A histidine on one helix, with a methionine, an isoleucine and an aspartate nearby, is the landmark of this site on the PTS lactose/cellobiose transporter subunit IIA from Holdemania. A glutamate-rich helical stretch supplies much of the remaining surface, and the binder is a nanobody. Every structure and binding outcome described here is computed rather than measured.

The target sequence: MTAEQLEEICFQIITYAGEARSCFIEALRHAKDADKTKARALLAEGNQHLIEAEKVHMQLIQREANDEPVEIKMILMHAEDLMMSADTIHILIEELIPLL

The starting nanobody: EVQLVESGGGLVQPGGSLRLSCAASGFTFSRYWMSWVRQAPGKGLEWIGRISALGRTSYNPSLKSLVTISRDNSKNTLYLQMNSLRAEDTATYYCARLPLERAGYGYDDPSVLDYWGQGTTVTVSS

Modelled complex:
Amino acid sequence: MTAEQLEEICFQIITYAGEARSCFIEALRHAKDADKTKARALLAEGNQHLIEAEKVHMQLIQREANDEPVEIKMILMHAEDLMMSADTIHILIEELIPLL
Amino acid sequence: EVQLVESGGGLVQPGGSLRLSCAASGFTFSRYWMSWVRQAPGKGLEWIGRISALGRTSYNPSLKSLVTISRDNSKNTLYLQMNSLRAEDTATYYCARLPLERAGYGYDDPSVLDYWGQGTTVTVSS
């Protein structure tokens, strides 16, 4: 895998995971303002972005499994931690919104 | 070379509106989250808001009713629309870039921004 290919994959993961995380947090804010219809729409939008991030991330896993080693760089570490952060935030906000 | 150049500042009367522009060059603008920050005379930096690579915005709650951030990726330009301006909105307004390694988290601290424009001055006075 070239450095340019890795950067493009990491950029796509960061883009989709970042959008997902933002949607989930915004969903909570709307739920706090008693707009649960908007909150649910934002949860669904965020989940679609997270699914896209996961699809792109699978490409990394498959390249590594095919003897295309992946160099660990700050941008890759950020893509990984942002995906986990978005997933964790999603789970927490799904549990929090019904309690509001 | 990364460059950010703000424009559109000037003198405006209280209650007025102003649109600031930030021209970006030397990087792939469409990939980066961007922020607006201001500094009133003699004061510290105040984060105004940010816009994601795909156009999602988040704002400082104290400024949310006054400002709208937008971007046009085809023109490599970031915008700040300000309405109902007050004397306390007198400040130098900066656009700034969030590095890719910081994108996706809800940073509202100016210290995480890696490249800044020179600023454009807005004066709200009668």

Numbering is sequential along each chain, not by an antibody scheme. At the outset, the nanobody's CDR3 lies around target His78, CDR1 meets target Glu8, Phe11 and Gly18, and Arg56 in CDR2 forms salt bridges with target Glu19, Glu26 and Glu45.

G104R is predicted to disfavor complex formation. Gly104 in CDR3 only grazes target Gly18, Arg21 and Leu82, and with arginine the complex cannot be modelled reliably. Crowding, perhaps with repulsion from Arg21, is a plausible cause.

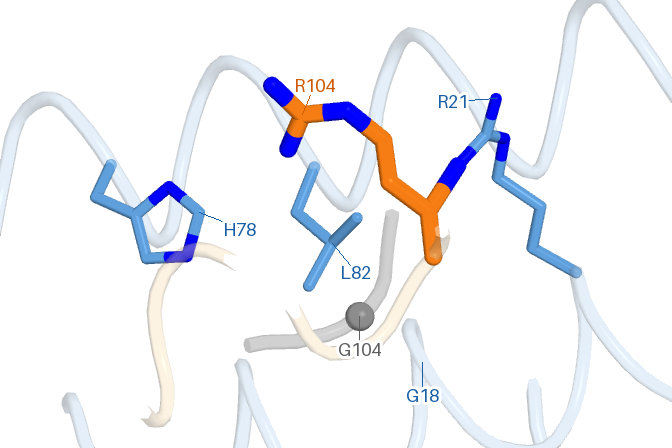
G104R, with the old side chain in gray, the new one in orange, and target Gly18, Arg21, His78 and Leu82 in blue. Here and below, any dashes link polar atoms that lie close in one sampled model; the text goes by what most predictions agree on, which may be fewer bonds.

Under S58Q, the interface is expected to become neither stronger nor weaker. Serine and glutamine at this CDR2 position both merely brush target Arg29, so the extra length seems to buy nothing. The starting design remains the running best.

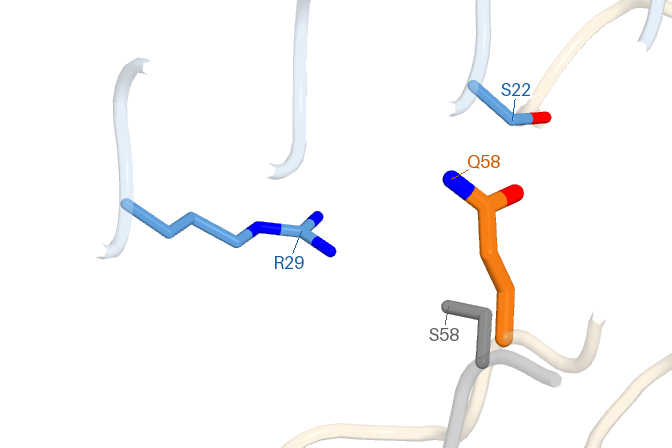
S58Q beside target Ser22 and Arg29.

The short version for E101L: better predicted binding. Glu101 in CDR3 rests against target Met74 and makes a backbone hydrogen bond to His78. Leucine gives up that bond but packs against Met74, Ile75 and His78, and probably suits this largely nonpolar patch. The substitution is carried forward.

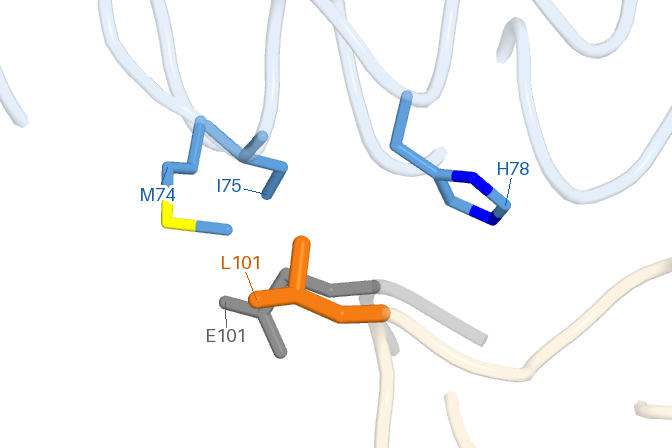
E101L with target Met74, Ile75 and His78.

The computed affinity of the L54F/V112A mutant, set against the running best, comes out ahead. In CDR2, Phe54 keeps leucine's contacts with target Thr15, Tyr16 and Glu19 and also reaches Phe11. Binder Trp33 and Arg50 gain hydrogen bonds to target Thr15 and Ser22, respectively, though Arg56 loses its salt bridge to Glu19. Binder residue 112 has no steady contact in either form. Both substitutions are kept, and this mutant alone cannot divide the credit.

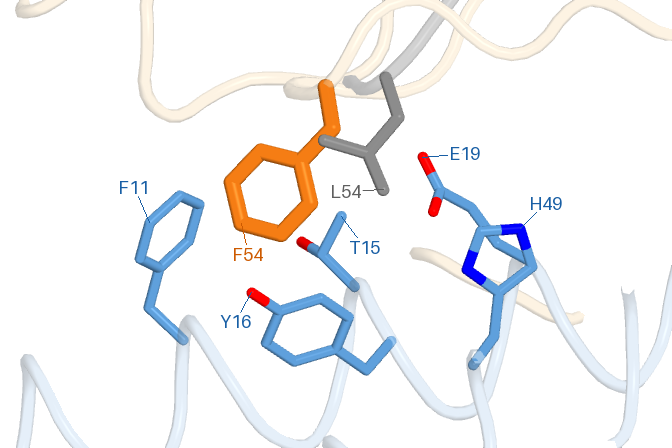
L54F among target Phe11, Thr15, Tyr16, Glu19 and His49.

Relative to the running best, A103F seems to disfavor complex formation in the model. Ala103 in CDR3 makes a backbone hydrogen bond to target His78, which phenylalanine trades for contact with Ile14. Binder Trp33 also loses its hold on target Thr15, suggesting that the ring displaces its neighbors.

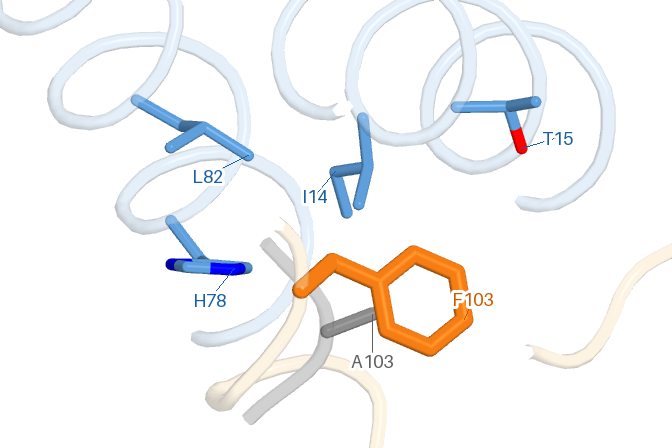
A103F with target Ile14, Thr15, His78 and Leu82.

L101D is predicted to strongly disfavor complex formation. Where leucine lies against target Met74 and Ile75, aspartate yields no trustworthy arrangement. Its short side chain would presumably hold a charge right against the nonpolar patch.

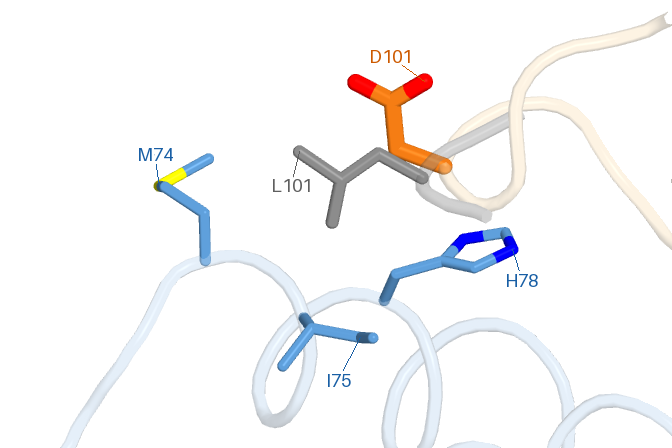
L101D near target Met74, Ile75 and His78.

Under G104Y, the interface is expected to become much weaker. Glycine's glancing contacts with target Gly18, Arg21 and Leu82 again give way to a complex that cannot be placed with confidence. Tyrosine is uncharged, so size looks like the problem it shares with arginine.

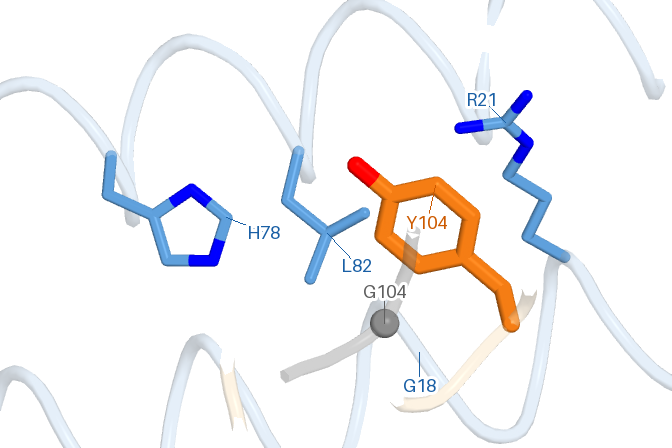
G104Y with target Gly18, Arg21, His78 and Leu82.

The short version for S58Y: likely no change in predicted binding. Serine skims target Ser22, whereas tyrosine packs against it and hydrogen-bonds to Arg29. Binder Tyr105 meanwhile loses contact with target Leu82, which may offset the gain. Serine stays.

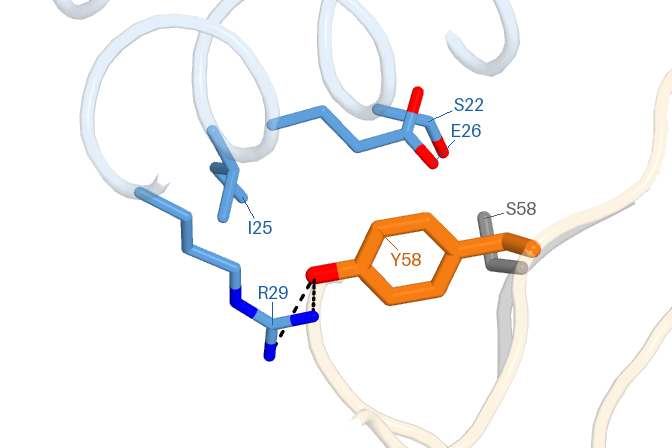
S58Y alongside target Ser22, Ile25, Glu26 and Arg29.

The computed affinity of the F54L mutant comes out behind the running best. Leucine retains target Thr15 and Glu19 but lets go of Phe11 and Tyr16, and the hydrogen bonds from binder Trp33 and Arg50 disappear. Because Ala112 is still present, this reversion isolates the contribution of Phe54, whose broad ring probably covers the helix better.

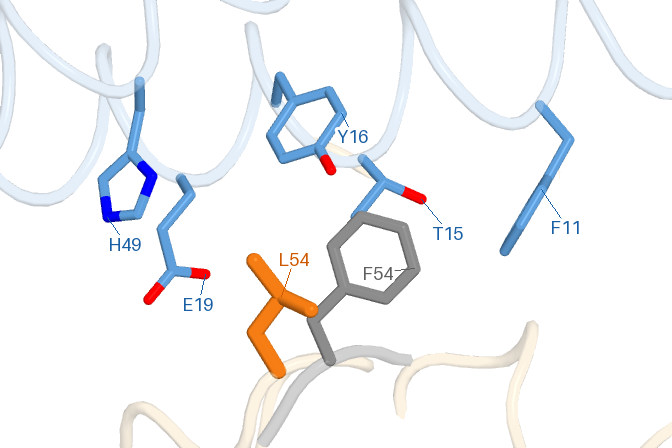
F54L among target Phe11, Thr15, Tyr16, Glu19 and His49.

Relative to the running best, A103H seems to disfavor the modelled complex. Histidine keeps alanine's backbone hydrogen bond to target His78, yet binder Trp33 comes off target Thr15 and Arg50 loses its bond to target Ser22. Preserving the local bond apparently does not make up for added bulk.

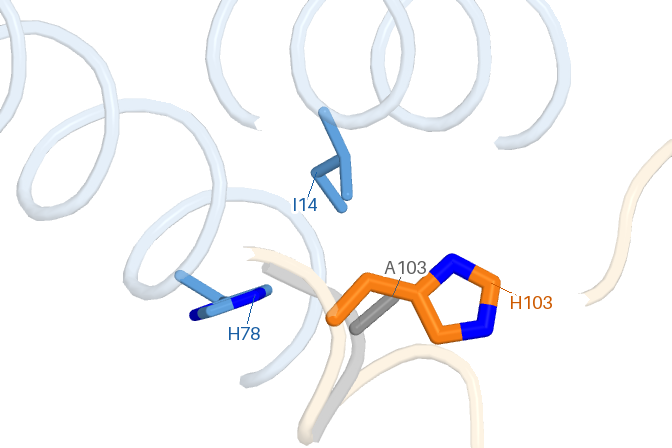
A103H with target Ile14 and His78.

P110I is predicted to favor complex formation. Neither proline nor isoleucine at this CDR3 position steadily touches the target, so direct contacts do not explain it. Binder Leu100 gains packing against target Phe11 and a backbone hydrogen bond to His78, while binder Tyr105 gains a backbone bond to target Arg21. Replacing the rigid proline may let the loop settle differently. Ile110 joins the running best.

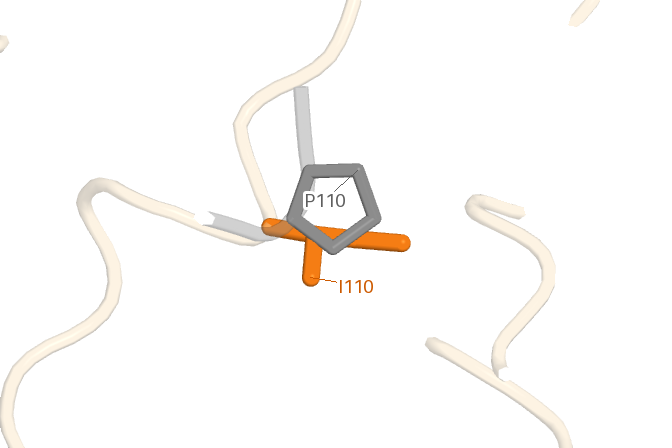
P110I, with no target residue close enough to be drawn.

Under L101E, the interface is expected to be neither stronger nor weaker. Glutamate now touches both target Met74 and Ile75, as leucine does, and adds a backbone hydrogen bond to His78. Binder Arg31 gains salt bridges to target Glu4 and Glu7, while binder Leu100 loses contacts. Unlike aspartate, glutamate may be long enough to pack while holding its charge clear. Leucine is retained, though its advantage evidently depends on the background.

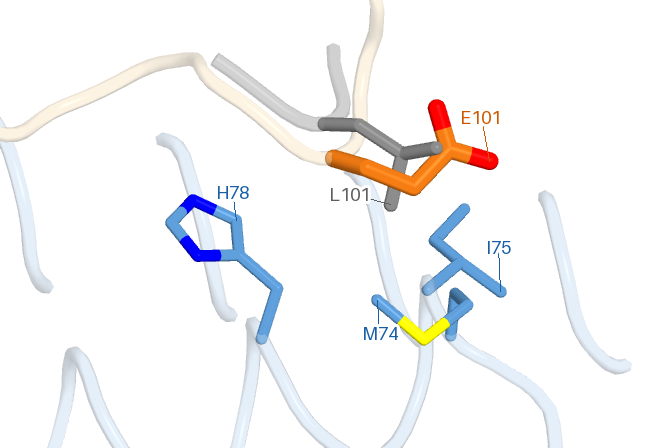
L101E beside target Met74, Ile75 and His78.

The short version for S58Y, this time alongside Ile110: better predicted binding. In place of serine's faint contact with target Ser22, the ring lies across Ser22, Ile25, Glu26 and Arg29 and hydrogen-bonds to Arg29. Binder Arg50 regains its bond to Ser22, lost with P110I, and framework Pro61 meets Arg29. Only residue 110 distinguishes this from the earlier S58Y mutant, which suggests that CDR3 influences how CDR2 sits. Tyr58 is carried forward.

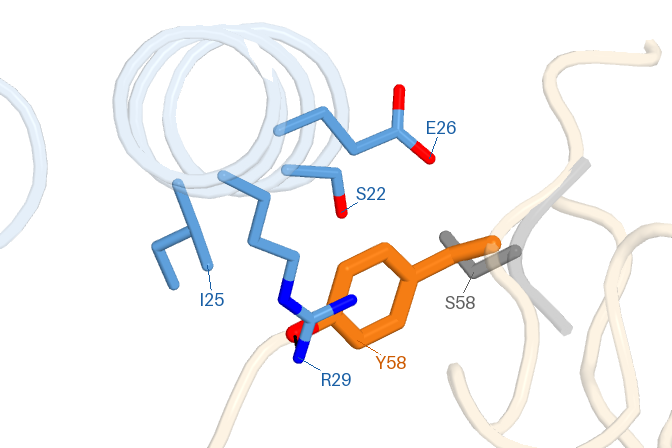
S58Y with target Ser22, Ile25, Glu26 and Arg29.

The computed affinity of the G104T mutant, set against the running best, comes out behind. Threonine packs against target Leu82, which glycine hardly reaches, but binder Tyr105 loses its hydrogen bond and packing with target Asp81. Even a modest side chain appears to disturb the loop here.

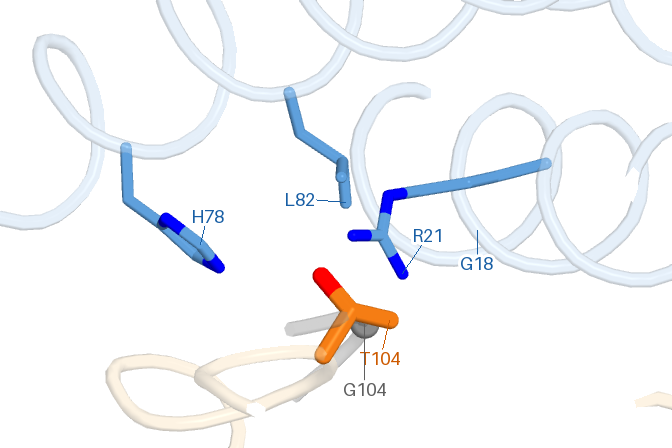
G104T near target Gly18, Arg21, His78 and Leu82.

Relative to the running best, A53F seems to strongly disfavor the modelled complex. Ala53 in CDR2 sits against target Phe11, while phenylalanine goes to Ile14 and Thr15. Binder Trp33 loses both target Thr15 and Gly18, as though the two rings compete for space.

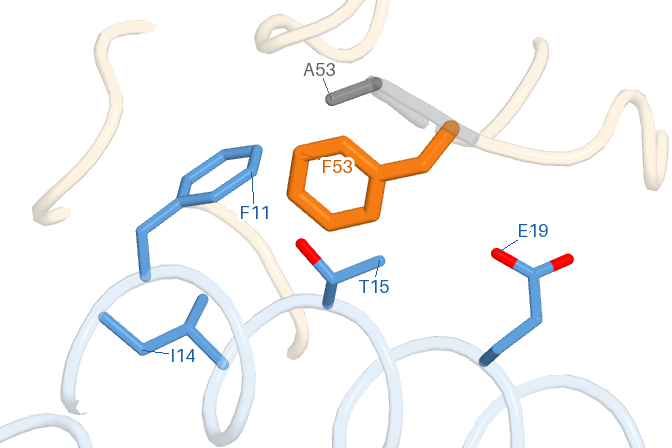
A53F with target Phe11, Ile14, Thr15 and Glu19.

A103Y is predicted to disfavor complex formation by a wide margin. Tyrosine keeps the backbone bond to target His78 and adds contact with Ile14, but binder Trp33 loses target Thr15 and binder Ser52 stops packing against target Glu19. All three rings tried here break that Trp33 contact, which points to crowding.

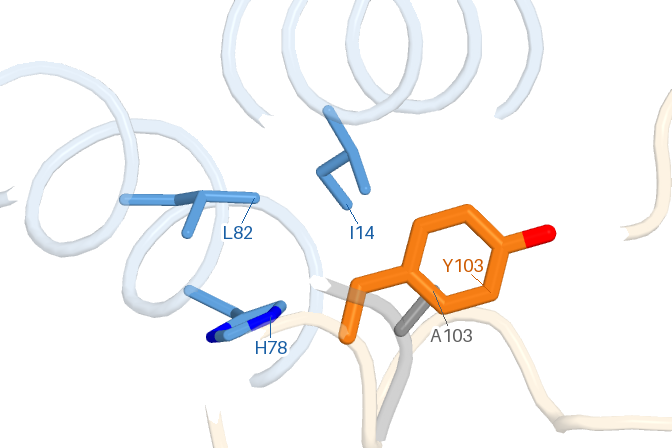
A103Y beside target Ile14, His78 and Leu82.

The best design overall carries L54F/S58Y/E101L/P110I/V112A. Its predicted binding is far better than that of the start, although confidence in its modelled interface is only moderate.

Its sequence: EVQLVESGGGLVQPGGSLRLSCAASGFTFSRYWMSWVRQAPGKGLEWIGRISAFGRTYYNPSLKSLVTISRDNSKNTLYLQMNSLRAEDTATYYCARLPLLRAGYGYDDISALDYWGQGTTVTVSS

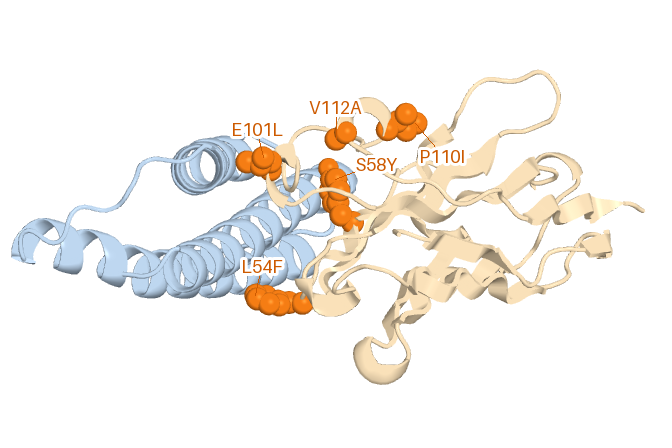
The whole final complex, with the target in pale blue, the binder in pale orange and the side chains that differ from the start as orange spheres.

For this target, the predictions favor aromatic side chains at two CDR2 positions: Phe54 over target Phe11, Thr15, Tyr16 and Glu19, and Tyr58 along the helix from Ser22 to Arg29. The tyrosine's benefit appears only once binder Ile110 is present, while Ala112 is never tested alone. At binder position 101 they favor a side chain able to pack against target Met74 and Ile75: leucine, or glutamate in some backgrounds, but not aspartate.

The favored design also keeps binder Trp33 on target Thr15, binder Tyr105 on target Asp81, and backbone hydrogen bonds from binder Leu100 and Ala103 to target His78, with binder Arg31 and Arg56 paired to target glutamates. The thing to avoid is bulk at binder Ala53, Ala103 and Gly104, where every larger side chain tried lowers predicted binding, even when it makes a new contact of its own.